Side-chain substitutions in a minibinder against a DUF4262 domain-containing protein

The target was a DUF4262 domain-containing protein from Streptomycetaceae.

Target sequence: MSKPMDDFITQYTARIRNMISQHGYAIQAVFGDRVHSPYSYTVGLHHQYGYELVVAGLAPPVAGQIIKTLVDRFAESAGPDPDIPLAEVVGGGYRMSMRRVHSLEPFAMLRAVYGPQARATYWQALWPDRFGNLPTDPACTLTPGTQSLL

Starting minibinder sequence: MDEEEAIEAVVEALLSGSIHLVELPADPDDEEDIKRKLEILKKIVERFKERLEEEDEEEEREIRYEMYYDEEDGSFKLFMEAVPKRR

Co-folded model of the target and the binder:
């Protein structure tokens, strides 16, 4: 007999919890579709640091390295701050900015591990177009679907 | 990025440890979408195995993976890891 769906989900979240125990957090990669860009997000980071991170519109290897760099950077500071541009994360003199995400809806595995009432705050790391304009800037030349604002 | 590039990027990220888990949105009411997404997942698993065999010349690692479709989220979930072989 096959296992019930609840048992399968339970086993999957247990693997996420093991990764959190071993590495401090897990990174979930979500494929894009015709409606939204792909994104990668942390699960479990808030337990130690009080925040979670997400990056959209970039390939998972790039997004994962950005996340790891930001975790290291923020461990030496007061954490994400939407008013502080971040240099030297993506190289080339480009700056990133942090944007608070107001809904946990995109973060299915956080909700699976910690429940729908989890008290985690996500910060999206925004990357700029080739002119240095973030997607929140009207001058940004990236099409709206390139980097979804979550 | 086309589908093959996305598959390679995910495989590279899993192998390097840049990500740990994969979600793949799929419309439960669209049978062709489900089939297409299952083929993508199959390719991810197959390509991961090929890359591990190329990089683990001593063959000291084996693949463990699980996948399921989460109807609440409308997505497939894939967990993959390379683990040490026992004896």

All structures, and all verdicts on whether binding rose, fell or held steady, were computed rather than measured.

1. The first trial introduced Val22Ile, Glu23Lys and Lys77Arg into the starting binder, the initial parent sequence. Predicted binding was greatly reduced, and the variant could not be placed reliably. In the parent's first strand, Val22 touched target Phe31, while Glu23 hydrogen-bonded to target Gln28 and Tyr41. Lys77, in the third strand, lay against target Tyr12 and Met109. Lysine cannot accept hydrogen bonds as glutamate does, which may have mattered.

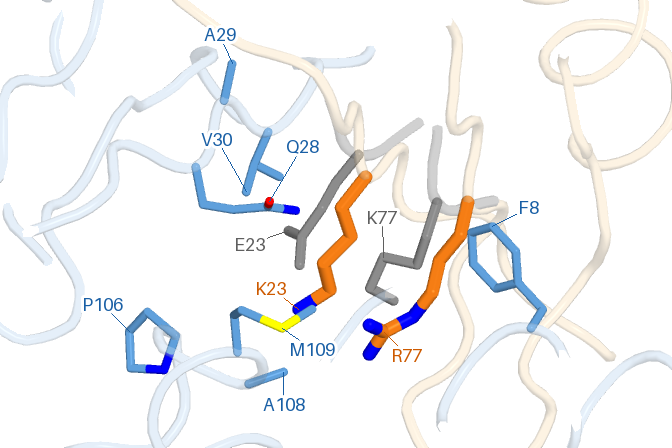
Glu23Lys and Lys77Arg near target Gln28, Val30 and Met109, with old side chains gray, new ones orange and target residues blue. These views use one predicted model apiece and draw its polar contacts as dashes; the text follows the consensus of the predictions, so the two can differ.

2. With Ala13Val and Ser18Trp, the binder was predicted to bind far worse. Ala13, in its first helix, had rested on target Pro60 and Pro61, and the loop residue Ser18 had only grazed those prolines and their surroundings. Both replacements added bulk and might have crowded this patch, although no dependable complex emerged to show it.

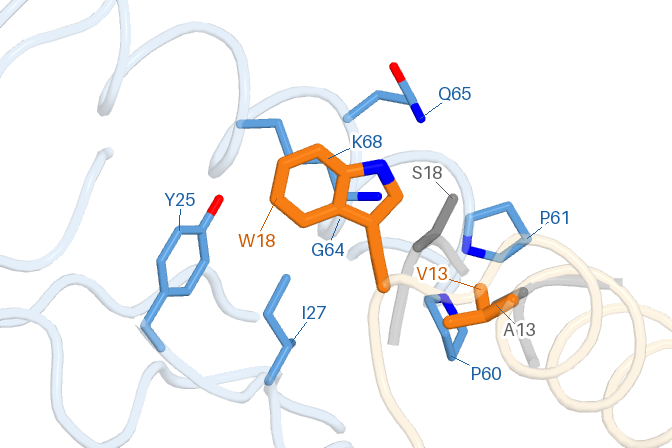
Ser18Trp and Ala13Val, overlaid on the parent's pose, with target Pro60, Pro61 and Lys68.

3. Computed binding went down sharply with Ala9Leu, Glu23Arg and Leu78Phe, leaving the binder's position uncertain. Ala9 had sat at the edge of target Ala59, Pro60 and Pro61, and Leu78 had hydrogen-bonded to target Tyr12 through its backbone. The substitution at position 23 again exchanged a hydrogen-bond acceptor for a cation, but either enlarged hydrophobic side chain could also have contributed.

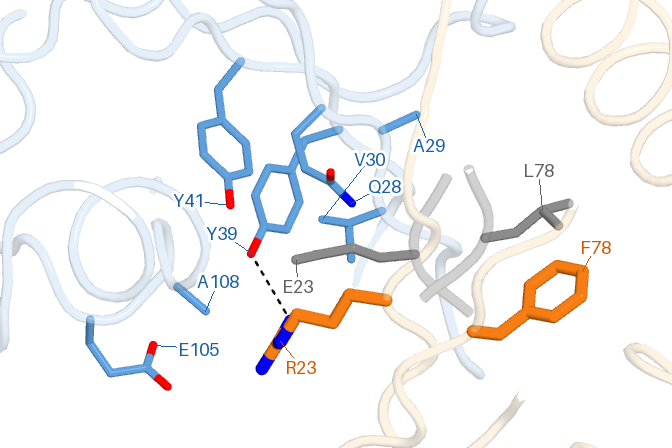
Glu23Arg and Leu78Phe with target Gln28, Val30 and Tyr41.

4. The combination of Ala13Val, Ile19Phe and Met67Ile was expected to be a much weaker binder. Ile19, in the loop before the first strand, had nestled against target Ile27, Ala29 and Pro60, whereas Met67 had scarcely reached target Phe8. An aromatic ring at 19 or a branched side chain at 13 may have been too large beside the target's Pro60. No reliable structure was obtained.

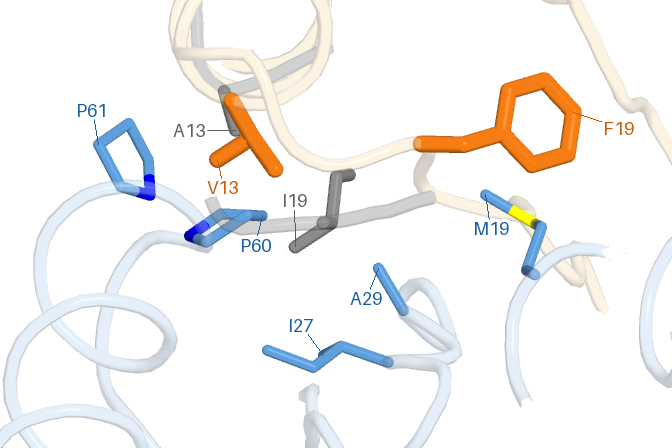
Ile19Phe and Ala13Val, superposed on the parent's pose, with target Ile27, Ala29 and Pro60.

5. His20Val, Val22Trp and Glu66Gln together greatly reduced predicted binding and left the docking unresolved. His20 had paired with the backbone of target Ile27 and offered it a side-chain hydrogen bond, which valine cannot supply. Tryptophan was a far larger neighbour for target Phe31 than Val22 had been. Glutamine removed the charge behind Glu66's salt bridge to target Arg15, though that bridge was not shown to be necessary.

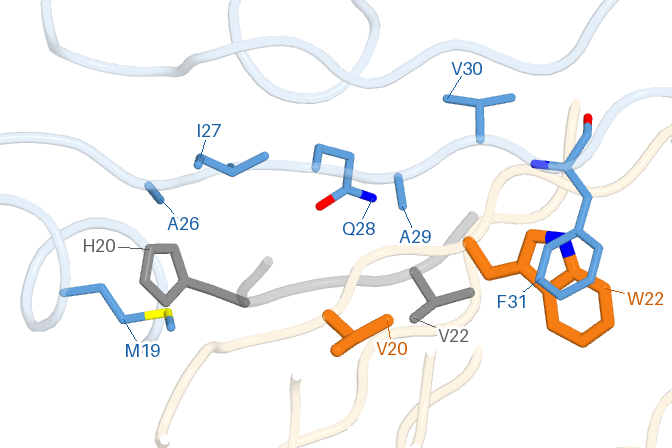
His20Val and Val22Trp, laid onto the parent's pose, with target Ile27, Ala29 and Phe31.

6. A variant carrying Ala9Leu, Glu12Gln and Phe79His was predicted to bind far worse, with no settled placement. Glu12, in the first helix, had touched target Pro61. Phe79, in the third strand, had lain against Tyr12, Arg15 and Met19 of a target helix. The smaller, more polar histidine plausibly suited that largely hydrophobic surface less well, although Ala9Leu had also appeared in trial 3.

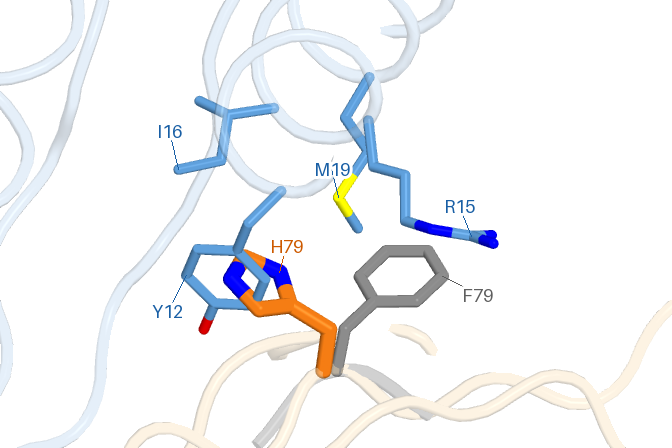
Phe79His, overlaid on the parent's pose, with target Tyr12, Arg15, Ile16 and Met19.

7. Predicted binding was reduced by Ala9Pro, Glu66Pro and Tyr68Arg. Tyr68, in the binder's second strand, had covered target Met5, Phe8, Ile9 and Tyr12, a nonpolar patch that would seem ill suited to arginine. Proline lacks an amide hydrogen, so it might also have disturbed the first helix at position 9 and the second strand at 66. The modelled complex was too uncertain to separate these possibilities.

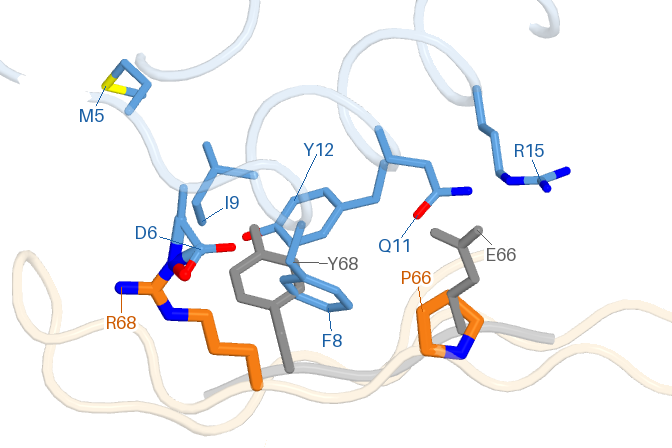
Tyr68Arg and Glu66Pro with target Met5, Phe8, Ile9, Tyr12 and Arg15.

8. Ala13Trp with Tyr68Trp sent computed binding steeply down, and no trustworthy arrangement was found. Position 68 stayed aromatic but presented a larger ring system to the patch around target Phe8. At position 13, the largest side chain replaced a methyl group lying against target Pro60 and Pro61. Crowding there would also fit both trials containing Ala13Val.

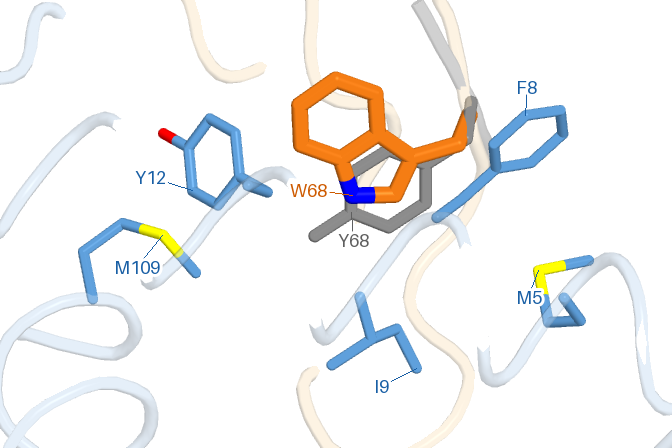
Tyr68Trp with target Met5, Phe8, Ile9 and Tyr12.

9. The pair Val22Ala and Glu23Arg was expected to give a far weaker binder. Alanine offered less surface to target Phe31, and arginine could not reproduce glutamate's acceptor role beside target Gln28 and Tyr41. Because residue 23 also paired with the backbone of target Ala29 and Phe31, the strand pairing may have suffered, but the variant's placement was too doubtful to tell.

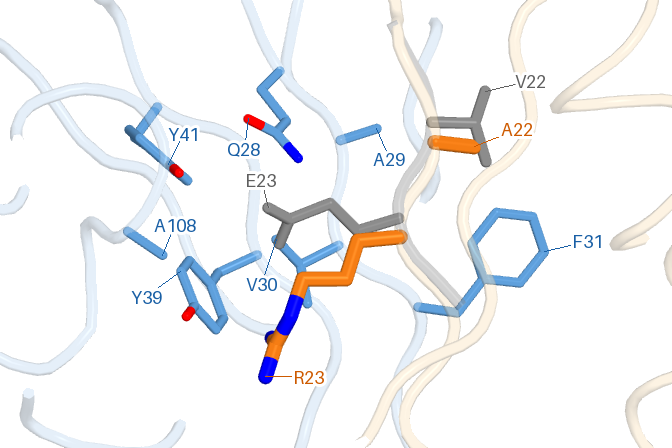
Glu23Arg and Val22Ala with target Gln28, Val30, Phe31 and Tyr41.

10. After Leu21Lys, Asp73Trp and Glu81Arg, predicted binding was much reduced and no convincing complex formed. Leu21, in the first strand, had faced target Tyr12, Ile16, Met19 and Gln28, a mostly nonpolar setting in which a charge is probably costly. The binder also gave up the acidic partners of two target arginines: Asp73 had paired with Arg111, and Glu81 with Arg15. Arginine at 81 might have repelled the latter.

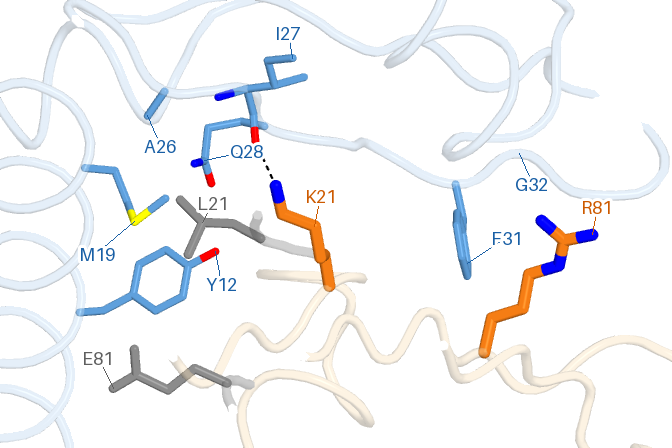
Leu21Lys and Glu81Arg with target Tyr12, Met19, Ile27 and Gln28.

11. The binder bearing Glu12Asp, Ser18Glu and Ile19Met was predicted to bind far worse and could not be positioned with confidence. These substitutions shortened the side chain touching target Pro61, put a long acid near target Lys68, and removed the branching that had met target Ile27, Ala29 and Pro60. The changes were chemically modest, and the parent's contacts did not explain so large a decline.

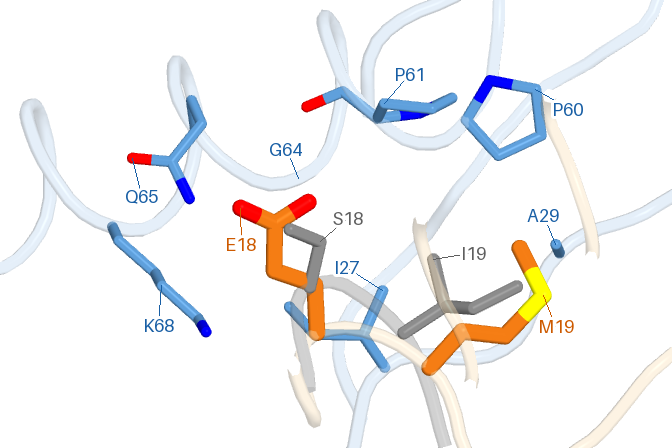
Ser18Glu and Ile19Met, superposed on the parent's pose, with target Ile27, Pro60, Gln65 and Lys68.

12. Computed binding fell markedly with Glu66Arg and Phe79Lys, and the binding mode became uncertain. Both original residues had contacted target Arg15, so two new positive charges in its vicinity may have repelled it. As in trial 6, the binder also lost the phenyl ring that had lain on target Tyr12 and Met19.

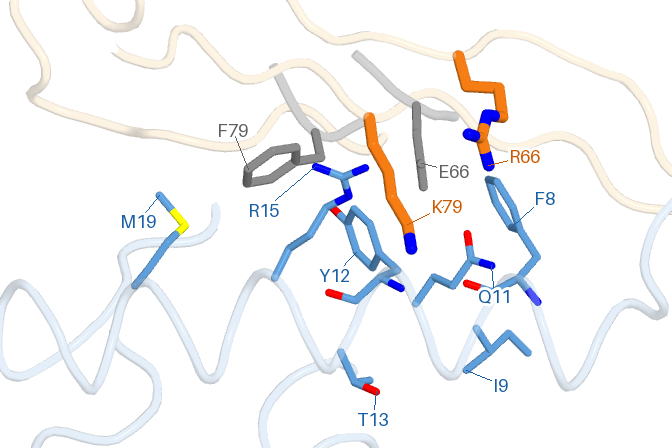
Phe79Lys and Glu66Arg, laid onto the parent's pose, with target Tyr12, Arg15 and Met19.

13. Glu12Lys, Leu21Phe and Glu23Arg produced what was expected to be a much weaker binder, without a credible docked structure. Lysine reversed the charge beside target Pro61, and phenylalanine may have overfilled the space by target Tyr12, Ile16 and Met19. Since Glu23Arg had already accompanied large declines, neither of the other substitutions could be judged separately.

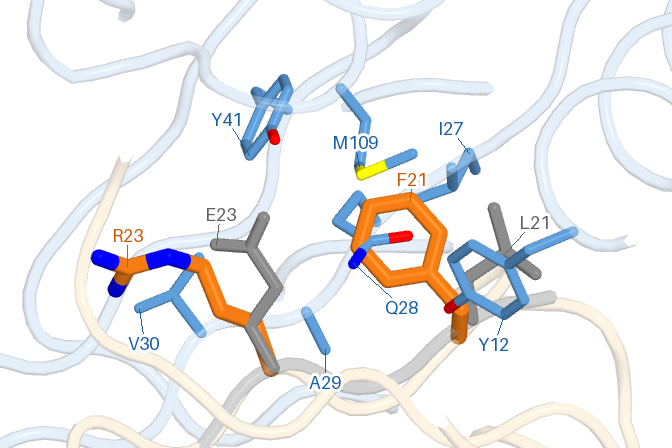
Leu21Phe and Glu23Arg, overlaid on the parent's pose, with target Tyr12, Gln28 and Tyr41.

14. Predicted binding dropped heavily with Glu23Arg, Pro25Ser and Lys77Glu, again leaving no reliable complex. Serine replaced the ring that had rested on target Val30 and Phe31, and glutamate shortened and reversed the charge of the side chain against target Tyr12 and Met109. Every variant with a cation at binder position 23 had fared badly, which implicated that substitution even though it was never tested alone.

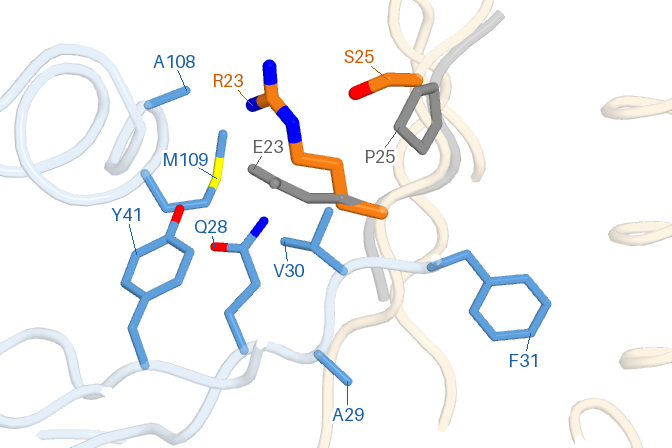
Glu23Arg and Pro25Ser with target Gln28, Val30, Phe31 and Tyr41.

15. With Ser18Asp, Leu21Ala and Glu66Ile, the binder was predicted to bind far better, and this variant became the parent sequence. Where serine had made only glancing contact, Asp18 met target Pro61 and Gln65 and formed a salt bridge with target Lys68. Ala21 gave up leucine's side-chain contacts but kept the backbone hydrogen bonds to target Ile27 and Ala29. Ile66 traded the salt bridge to target Arg15 for packing against target Gln11 and Tyr12, and the binder's Phe79 newly reached target Ile16.

The smaller residue at 21 may have let the binder's sheet settle against the target helix, although the gain could not be assigned to one substitution. Glutamate at 18 had belonged to a poorly ranked variant in trial 11, so either side-chain length or the accompanying substitutions probably mattered.

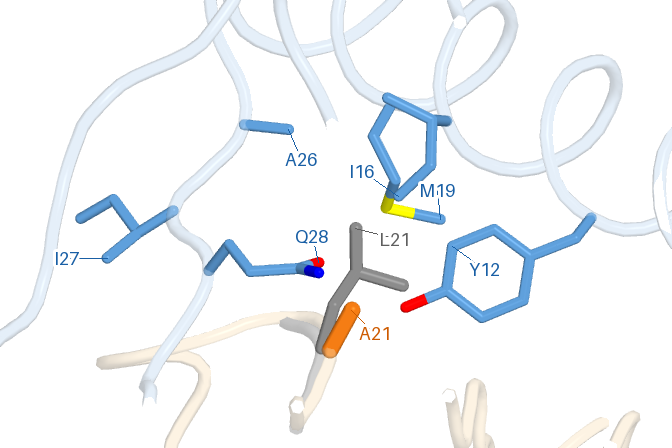
Leu21Ala with target Tyr12, Ile16, Met19 and Gln28.

16. Adding Ile19Val and Tyr68Phe to the new parent sequence improved predicted binding, and both were retained. Val19 touched target Ile27, Ala29 and Pro60 as isoleucine had, and Phe68 covered the same target Met5, Phe8, Ile9 and Tyr12 as tyrosine. Elsewhere, the binder's Ala21 came into contact with target Tyr12, while Glu23 stopped packing against target Gln28 but kept its hydrogen bond. Trimming a methyl group and a hydroxyl may have eased the fit on these nonpolar patches, though the contacts themselves offered little explanation.

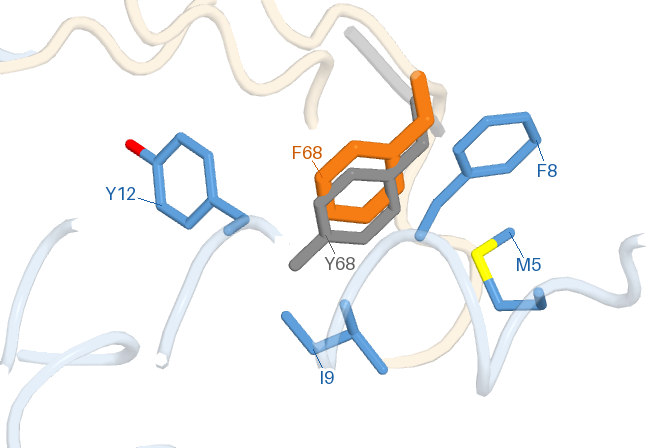
Tyr68Phe with target Met5, Phe8, Ile9 and Tyr12.

The best design overall came from trial 16 and carried Ser18Asp, Ile19Val, Leu21Ala, Glu66Ile and Tyr68Phe. It was expected to be a far stronger binder than the starting design, and its interface was modelled with confidence.

Final sequence: MDEEEAIEAVVEALLSGDVHAVELPADPDDEEDIKRKLEILKKIVERFKERLEEEDEEEEREIRYIMFYDEEDGSFKLFMEAVPKRR

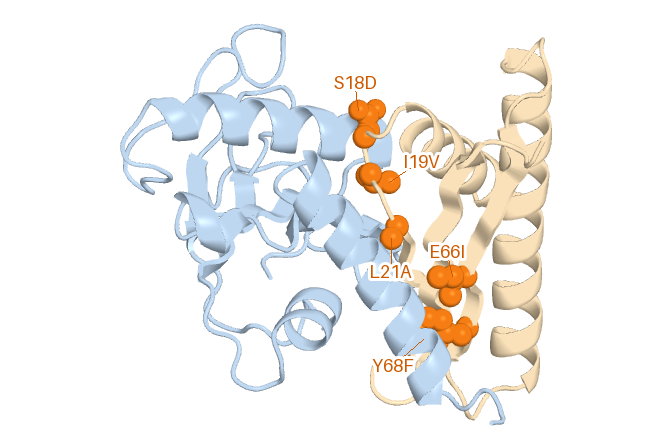
The whole final complex, with the target pale blue, the binder pale orange and side chains differing from the start shown as orange spheres.

The predictions favored a binder whose residues 20 to 23 paired, backbone to backbone, with target Ile27, Ala29 and Phe31. Along this stretch they favored histidine at 20, a small side chain at 21, and glutamate at 23 to hydrogen-bond with target Gln28 and Tyr41. The binder's Val10, Val22, Leu24, Pro25, Ile40 and Ile44 supplied a nonpolar surround for target Phe31.

Against the target helix running from Met5 to Met19, the preferred binder side chains were hydrophobic: isoleucine at 66 and phenylalanine at 68 and 79, with Glu81 available to pair with target Arg15. Near target Pro60 and Pro61, the predictions favored compact residues, namely alanine at 9 and 13 and valine at 19, together with aspartate at 18 to meet target Gln65 and Lys68.

Because substitutions were always tested in groups, the cautions are inferences. The predictions argued against a positive charge at binder position 23 or near target Arg15, added bulk at 9, 13, 19 or 21, polar or charged replacements for the rings at 68 and 79, and new prolines within the binder's helix or sheet.